The target was a DUF3572 family protein from Rhizobium.

Target sequence: MKNRDIPPGAEETAVAVLGWLANEPDMLSRFLALSGVQPGQLREAVNDPGFLAGMLEFLMQHEPTLMAFCAATETKPETVVSAHQQYVRPSLDSGEY

Starting nanobody sequence (numbered sequentially, not by an antibody scheme): QVQLVESGGGVVQPGRSLRLSCAASGFTVRYSPMGWYRQAPGKQRELVASIFGGSGFTNYADSVKGRFTISRDNSKNTMYLQMNSLKPEDTAVYYCAKAEDIGGEVVFYWGQGTQVTVSS

Modelled complex:
């Protein structure tokens, strides 16, 4: 985990995506299957920044899904992209893969 | 064409360690949802560990938390499962898997499996 808190705007966006997915059971089910997270583990997983980053990636990798979220919540696609960048941005420590 | 080849299984005594490898071709492990599953005789296949997304988010079955570690080496396009403190209950065929969302459905690609046997 990076040595830096997630900015409030990025966290707000991640919470909005979570709230939207909670009302989209088929889509939530697909995301959980892709991530390997079981339904009973979801409450714990949402506190993990890596899980939230993966959730944002799930939206970004499928344009119809991203557009549906953006339309439903009046969110711009670039806001989702920016939030994802904040979750995967290297910390002051600058670790590289 | 997606291919997954597992290796590293074997017969070991309780308390010992094994490292499973999954060599992938036809896709890049770095960006693919992947995991290890296992199936014991007479049981359904169950998730053991998963790795997901560019961040490398990992998840584990409760029965293996603290003992097993999933990882990937993107330069070798290979995923690993380090299995420590093995128990007889871990005896199963272990499968490497890749998940993909195709047309609104999640599709799994499976390897052929590698047998892990833990017996005293």
């Amino acid at each position: 985990m990076k040595n830096r808190d997630i900015p409030p705007g990025a966290e707000e966006t991640a919470v909005a995506v979570l709230g939207w997915l909670a009302n989209e059971p088929d889509m939530l089910s697909r995301f959980l299957a892709l991530s390997g997270v079981q339904p009973g583990q979801l409450r714990e997983a949402v506190n993990d920044p890596g899980f939230l980053a993966g959730m944002l990636e799930f939206l970004m990798q499928h344009e119809p899904t991203l557009m549906a979220f953006c339309a439903a919540t009046e969110t711009k696609p670039e806001t989702v992209v920016s939030a994802h960048q904040q979750y995967v941005r290297p910390s002051l420590d600058s670790g590289e893969y | 064409q997606v291919q997954l080849v597992e290796s590293g299984g074997g017969v070991v005594q309780p308390g010992r360690s094994l490292r499973l490898s999954c060599a992938a071709s036809g896709f890049t492990v770095r960006y693919s949802p992947m995991g290890w599953y296992r199936q014991a005789p007479g049981k359904q296949r169950e998730l053991v560990a998963s790795i997901f997304g560019g961040s490398g988010f990992t998840n584990y079955a409760d029965s293996v938390k603290g003992r097993f570690t999933i990882s990937r080496d993107n330069s070798k396009n290979t995923m690993y499962l380090q299995m420590n403190s093995l128990k007889p209950e871990d005896t199963a065929v272990y499968y490497c898997a890749k998940a993909e969302d195709i047309g609104g459905e999640v599709v799994f690609y499976w390897g052929q499996g590698t047998q892990v046997t833990v017996s005293s």

All structures and binding effects described here were computed, not measured.

## Mutant 1: R30F, S50L

The binder's Arg30 (CDR1) had no stable target contact, while its Ser50 (CDR2) hydrogen-bonded to the backbone of target Ser35. With R30F and S50L, the binder was expected to bind less tightly than the starting design, which remained the incumbent. Phe30 found no steady partner, Leu50 merely packed against target Ser35, and binder Asn59 and Tyr60 lost their hydrogen bonds to target Gln41. Losing the serine hydroxyl was the likelier cause.

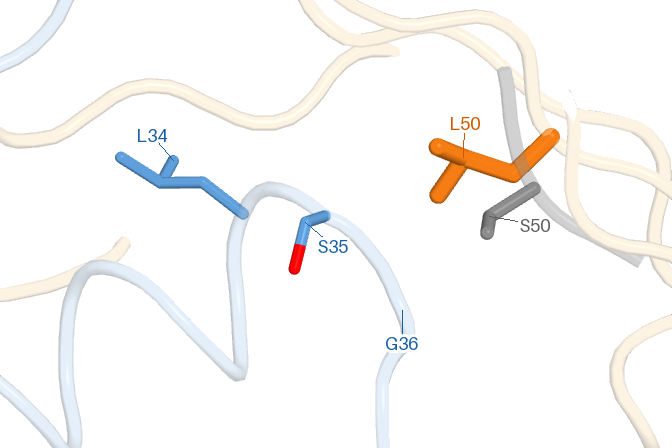
S50L beside target Leu34, Ser35 and Gly36, with the old side chain gray, the new one orange and target residues blue. Throughout, dashed lines are the polar contacts of just the one model drawn; the description keeps to bonds found in a majority of the models.

## Mutant 2: G54Q, S55A

In CDR2, the backbone of Gly54 hydrogen-bonded to target Glu57, and Ser55 bonded to the backbone of target Gly50. The G54Q/S55A mutant performed better than the incumbent in the predictions and replaced it. Gln54 kept the backbone bond and reached target Val88, whereas Ala55 only grazed the surface. The added packing may have outweighed the lost serine bond.

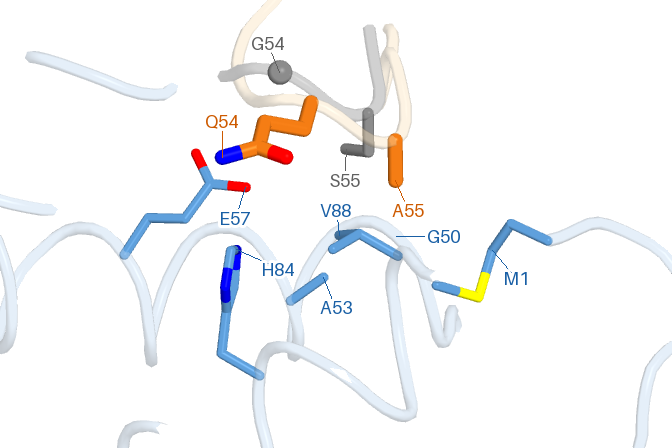
G54Q and S55A near target Gly50, Ala53, Glu57 and Val88.

## Mutant 3: G53S, V107E

Binder Gly53 (CDR2) lightly brushed target Glu57, and Val107 (CDR3) made no lasting contact. Were G53S and V107E adopted, the target was predicted to be held more weakly, so neither was kept. Ser53 only skimmed target Gly50, Gly54 and Glu57, and binder Glu107 remained unengaged. The contacts did not explain the decline.

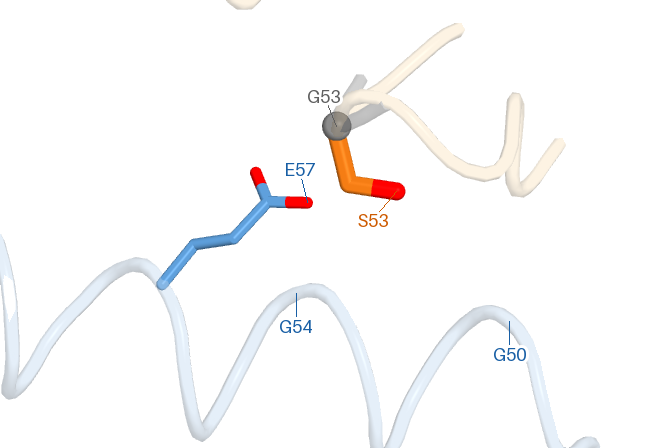
G53S near target Gly50, Gly54 and Glu57.

## Mutant 4: A55L, F57Y

In CDR2, Ala55 made only glancing contact, while Phe57 lay against target Val37, Asp48, Gly50 and Phe51. For predicted binding, A55L with F57Y was beneficial, and both were carried forward. Leu55 packed against target Met1, Gly50, Ala53 and Val88, and Tyr57 exchanged target Val37 for Ala45. Leucine plausibly covered a nonpolar patch that alanine could hardly reach, although the mutations' contributions were not separated.

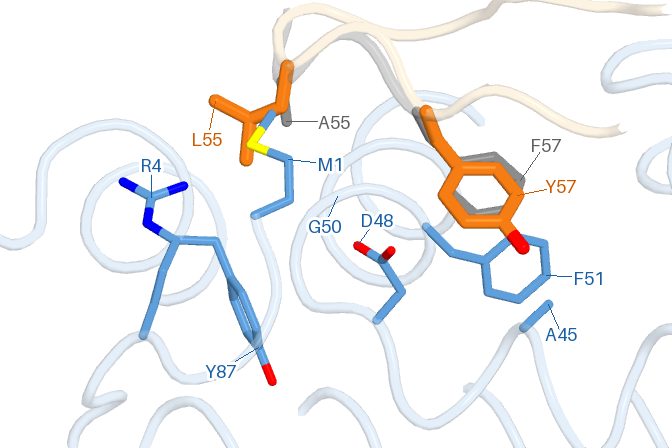
A55L and F57Y near target Met1, Ala45, Asp48, Gly50 and Phe51.

## Mutant 5: P33V, Y57K

Binder Pro33 (CDR1) rested on target Leu34, and Tyr57 on target Ala45, Asp48, Gly50 and Phe51. Introduced together, P33V and Y57K were a large setback for predicted binding and were discarded. Val33 kept proline's contact. Lys57 formed a salt bridge with target Asp48 but lost Ala45, and binder Asn59 lost its hydrogen bonds to target Gly36 and Gln41. The charge pair was apparently a poor substitute for a ring and the neighboring bonds.

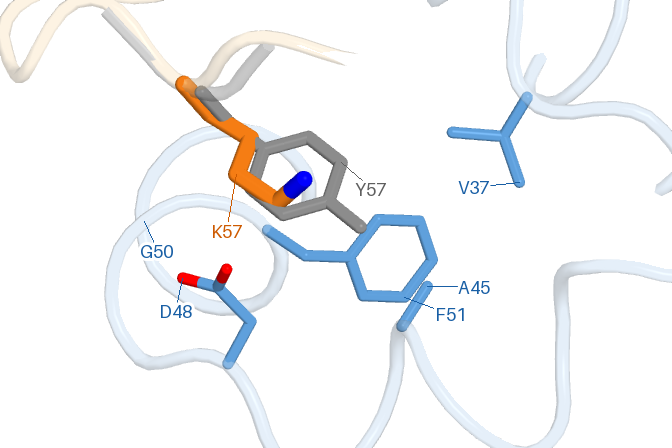
Y57K near target Ala45, Asp48, Gly50 and Phe51.

## Mutant 6: F52H, G104A

Binder Phe52 (CDR2) contacted target Phe31, Ser35 and Gly54, while Gly104 (CDR3) grazed target Arg30 and His62. With F52H and G104A, the binder was expected to bind less tightly, and the incumbent stood. His52 retained only target Ser35, and Ala104 scarcely reached target Arg30. The smaller, more polar imidazole probably filled this site less well than a phenyl ring.

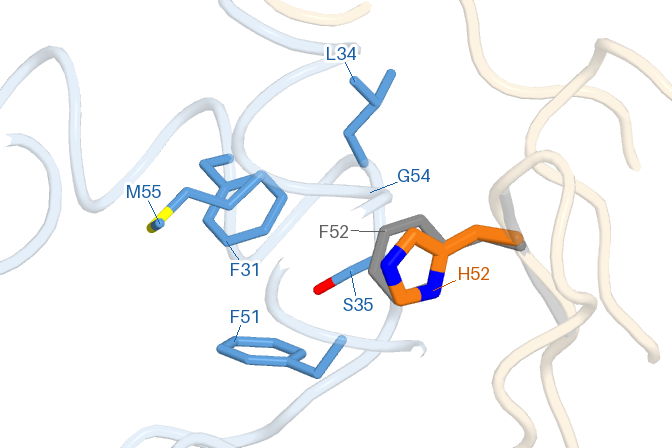
F52H near target Phe31, Ser35 and Gly54.

## Mutant 7: G53M

Binder Gly53 made only marginal contact with target Glu57. Against the target, the G53M mutant was predicted to perform worse than the incumbent and was dropped. Met53 packed against target Gly54, Glu57 and Gln61, while at target Arg30 a backbone bond from binder Gly104 replaced packing by Asp101. Added contact did not help, perhaps because the loop needed glycine's small size or backbone freedom.

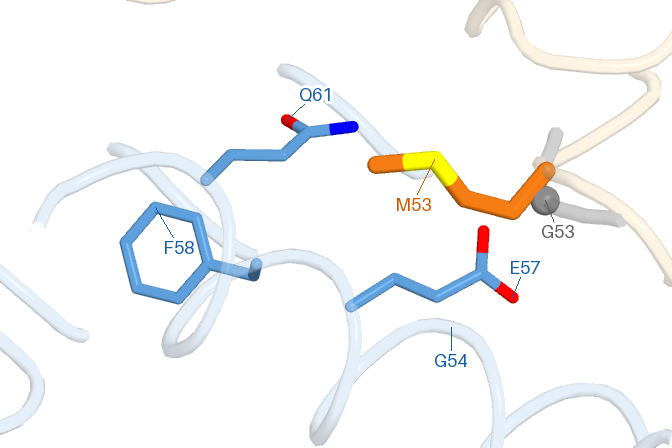
G53M near target Gly54, Glu57 and Gln61.

## Mutant 8: P33W

Binder Pro33 packed only against target Leu34. Were P33W adopted, the target was predicted to be held more tightly, and this mutant became the incumbent. Trp33 spanned target Phe31, Leu34, Ser35 and Gly54, and binder Phe52 shifted its contact from target Phe31 to Val37. The broad indole probably filled a largely hydrophobic space between helices that proline had left open.

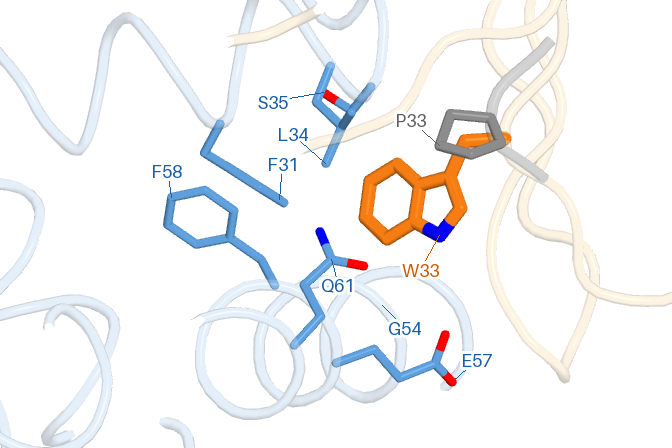
P33W near target Phe31, Leu34, Ser35 and Gly54.

## Mutant 9: G53H, Y57M

Binder Gly53 sat just within reach of target Glu57, and Tyr57 covered target Ala45, Asp48, Gly50 and Phe51. For predicted binding, G53H with Y57M was strongly detrimental, and neither was retained. His53 packed against target Ala53, Gly54 and Glu57 and bonded to the Gly54 backbone, but binder Gln54 lost its bond to target Glu57. Met57 gave up target Ala45 and Phe51. Both loop crowding and the missing ring may have contributed.

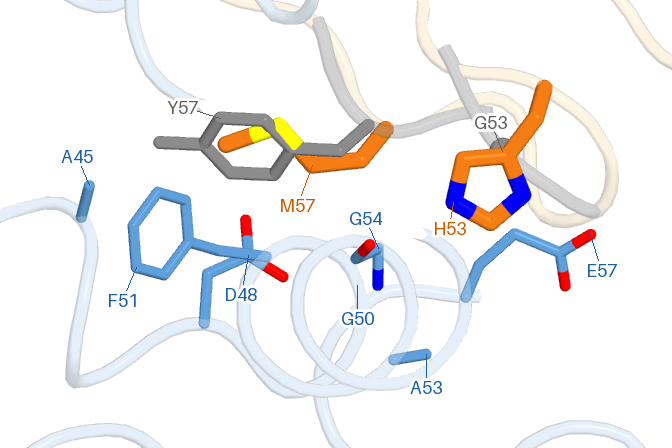
G53H and Y57M near target Ala45, Asp48, Phe51, Gly54 and Glu57.

## Mutant 10: W33R, F108Y

Binder Trp33 lay across target Phe31, Leu34, Ser35 and Gly54, and Phe108 (CDR3) brushed target Ala33. Introduced into this binder, W33R and F108Y were a major predicted setback and were rejected. Arg33 hydrogen-bonded to the backbones of target Ala33 and Leu34 but packed only against Leu34, while Tyr108 stayed peripheral. A flexible, charged side chain seemed unable to replace the indole's nonpolar face.

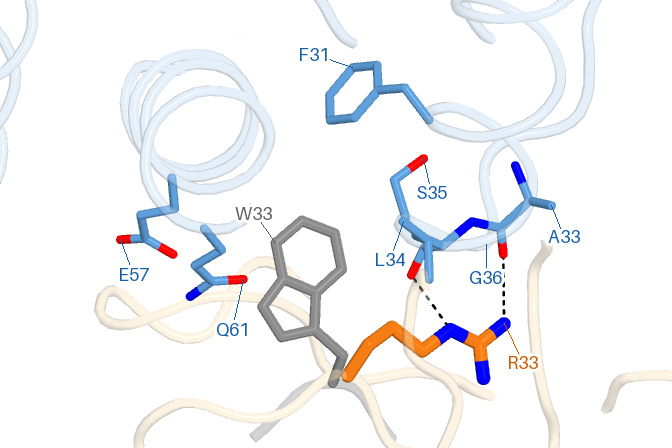
W33R near target Phe31, Ala33, Leu34 and Ser35.

## Mutant 11: S50E

Binder Ser50 hydrogen-bonded to the backbone of target Ser35. With S50E, the binder was expected to bind far less tightly, so serine stayed. Glu50 instead packed against target Gly36 and bonded to its backbone, while binder Asn59 lost its own bond there. A longer, charged side chain probably disturbed a close-fitting polar network.

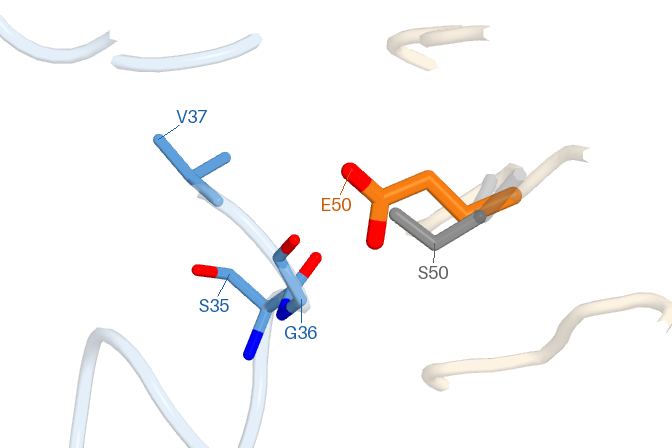
S50E near target Ser35, Gly36 and Val37.

## Mutant 12: V106F

Binder Val106 (CDR3) nestled against target Arg30, Ala33 and Leu34. The V106F mutant performed far worse than the incumbent in the predictions and was set aside. Phe106 touched the same residues, but contacts shifted elsewhere, and binder Asn59 lost its bond to target Gln41. The bulkier ring may have changed how the whole binder was seated.

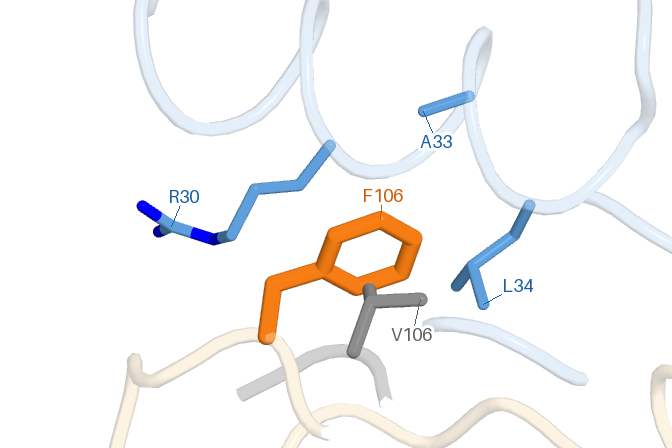
V106F near target Arg30, Ala33 and Leu34.

## Mutant 13: S50N, A99L

Binder Ser50 bonded to the target's Ser35 backbone, and Ala99 (CDR3) touched target Leu34. Were S50N and A99L adopted, a weaker hold on the target was predicted, so the incumbent remained. Asn50 lay against target Ser35 and Gly36 without the hydrogen bond, Leu99 gained no new partner, and binder Val106 lost target Ala33. Either enlargement could have impaired the fit.

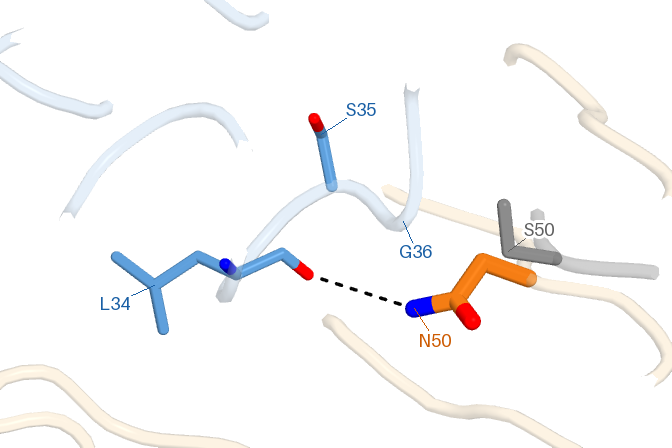
S50N near target Leu34, Ser35 and Gly36.

## Mutant 14: Q54Y, V106Y

Binder Gln54 engaged target Glu57 and Val88, and Val106 met target Arg30, Ala33 and Leu34. For modelled binding, Q54Y with V106Y was highly detrimental, and both were dropped. Tyr54 kept the backbone bond to target Glu57 but no longer packed against it, while Tyr106 added a bond to the target's Arg30 backbone. Given the V106F result, aromatic bulk at binder position 106 was the likelier cause.

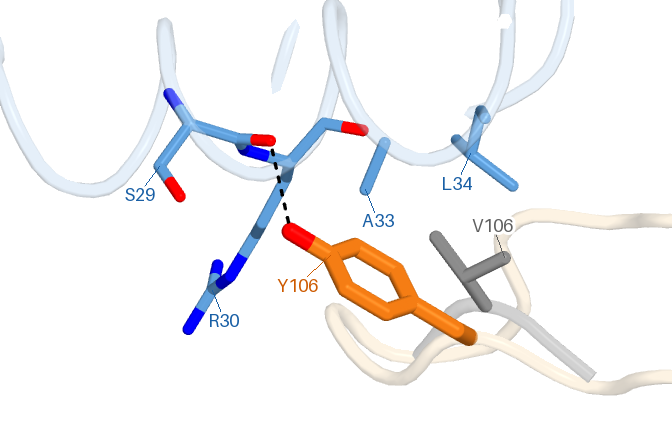
V106Y near target Ser29, Arg30, Ala33 and Leu34.

## Mutant 15: L55G, Y57L

Binder Leu55 covered target Gly50, Ala53 and Val88, beside Tyr57 on target Ala45, Asp48, Gly50 and Phe51. Introduced together, L55G and Y57L were a severe setback for predicted binding and were not kept. Gly55 only grazed target Val88, Leu57 contacted just target Gly50 and Ala53, and hydrogen bonds to target Gln41 and His62 disappeared. Removing so much CDR2 surface probably loosened the wider interface.

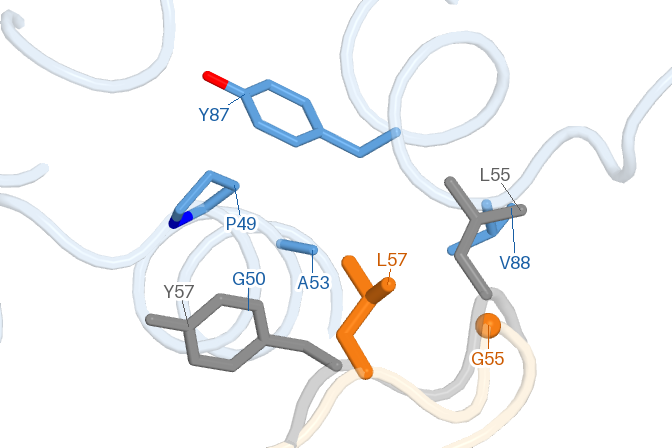
L55G and Y57L near target Gly50, Ala53 and Val88, with the old binder superposed on the new pose.

## Mutant 16: W33P, Q54S

Binder Trp33 spanned target Phe31, Leu34, Ser35 and Gly54, and Gln54 leaned on target Glu57 and Val88. With W33P and Q54S, the binder was expected to bind less tightly, leaving the incumbent unchanged. Pro33 reached only target Leu34, while Ser54 traded glutamine's packing for an additional hydrogen bond to target Glu57. The decline was consistent with undoing the earlier gain from tryptophan.

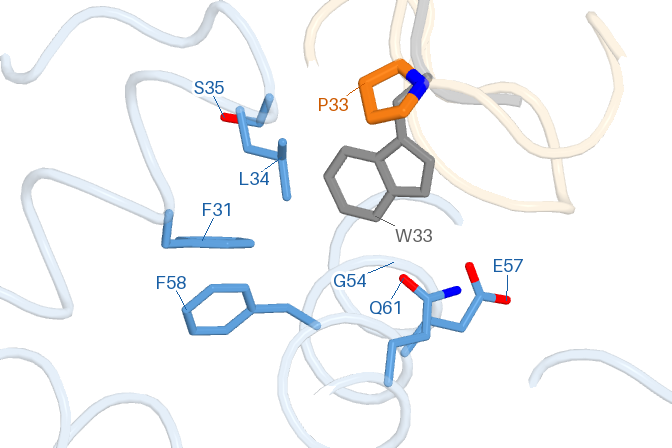
W33P near target Phe31, Leu34, Ser35 and Gly54.

## Mutant 17: Y57V

Binder Tyr57 lay over target Ala45, Asp48, Gly50 and Phe51. Against the target, the Y57V mutant was computed to perform worse than the incumbent and was discarded. Val57 kept only target Gly50 and Phe51, and binder Phe52 and Leu55 also lost some packing. Valine was probably too short to cover this patch or support its neighbors.

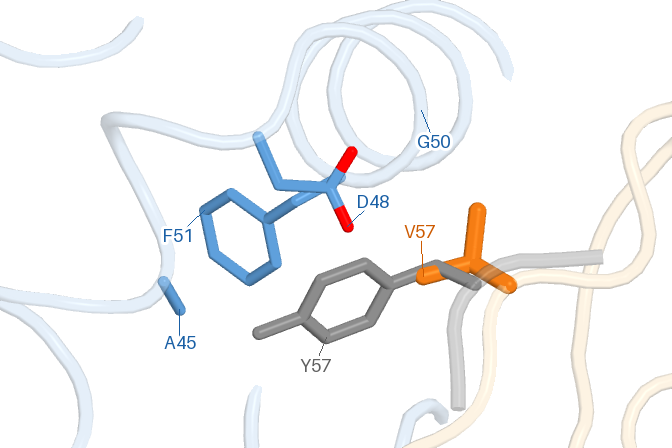
Y57V near target Ala45, Asp48, Gly50 and Phe51.

## Mutant 18: S50N, Q54H

Binder Ser50 bonded to the backbone of target Ser35, and Gln54 contacted target Glu57 and Val88. Were S50N and Q54H adopted, the target was expected to be held more weakly, so neither advanced. Both positions kept their hydrogen bonds, but His54 stopped packing against target Glu57, and binder Asn59 lost its bond to target Gln41. Either loss might have accounted for the result.

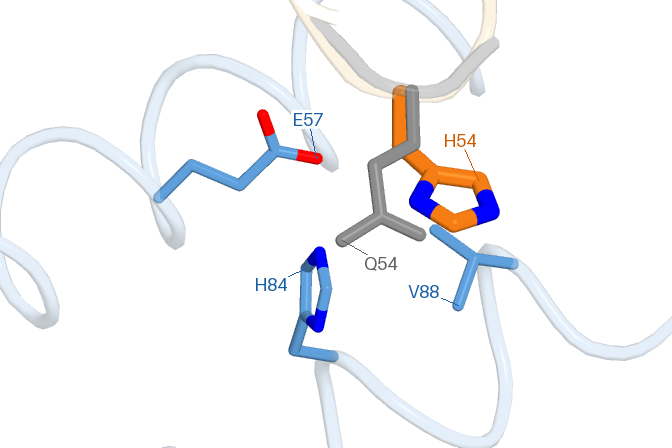
Q54H near target Glu57, His84 and Val88.

## Mutant 19: F52Y

Binder Phe52 sat among target Ser35, Val37, Phe51 and Gly54. For predicted binding, F52Y was strongly detrimental, and phenylalanine was retained. Tyr52 lost only target Val37, while binder Trp33 gained target Phe58. These small shifts did not explain so large an effect, though burying a hydroxyl without a partner may have been costly.

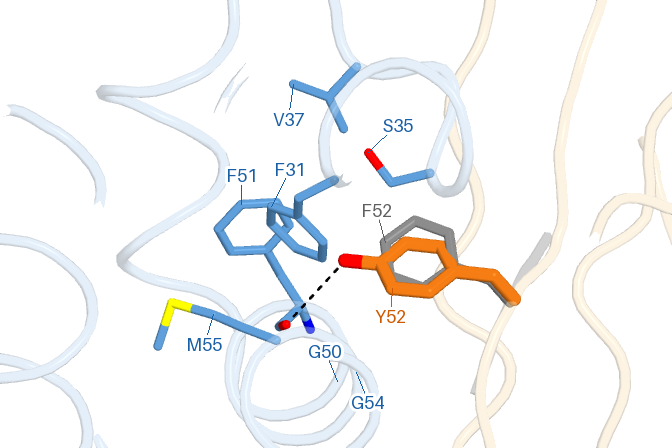
F52Y near target Ser35, Val37, Phe51 and Gly54.

## Final design and target preferences

The best design was mutant 8, carrying P33W, G54Q, S55L (by way of alanine) and F57Y. It was predicted to bind far better than the starting nanobody, with a confidently modelled interface.

Final sequence: QVQLVESGGGVVQPGRSLRLSCAASGFTVRYSWMGWYRQAPGKQRELVASIFGQLGYTNYADSVKGRFTISRDNSKNTMYLQMNSLKPEDTAVYYCAKAEDIGGEVVFYWGQGTQVTVSS

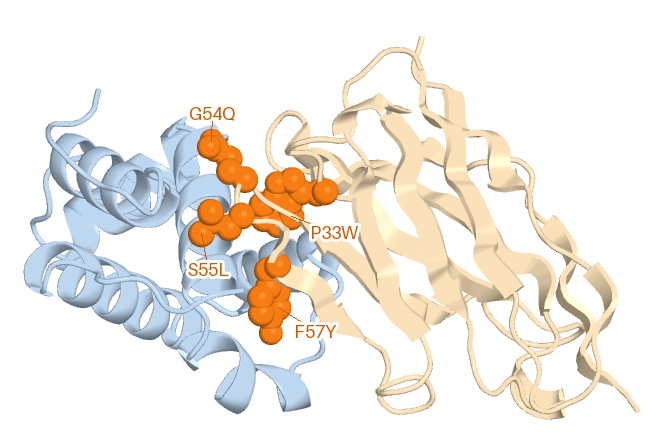
The final complex, with the target pale blue, the binder pale orange and side chains that differ from the start as orange spheres.

The predictions favored broad, largely nonpolar packing from CDR1 and CDR2. This meant tryptophan at binder position 33 over target Phe31 and Leu34, phenylalanine at 52 against target Ser35 and Phe51, and an aromatic ring at 57 beside target Asp48 and Gly50. Binder Gln54 and Leu55 extended the interface to target Val88, although they, like Tyr57, arrived in paired mutations. Only the gain from Trp33 was isolated.

Around this core, the predictions favored compact binder residues: serine at 50 to bond to the target backbone, glycine at 53, and valine at 106 against target Arg30, Ala33 and Leu34. The best design also preserved the hydrogen bonds from binder Asn59 and Tyr60 to target Gln41, and the salt bridge from binder Asp101 to target Arg30.

The predictions disfavored enlarging binder positions 50, 53 or 106, placing a more polar ring at 52, and removing the aromatic rings at 33 or 57. A new hydrogen bond or salt bridge did not rescue any mutant carrying such a change.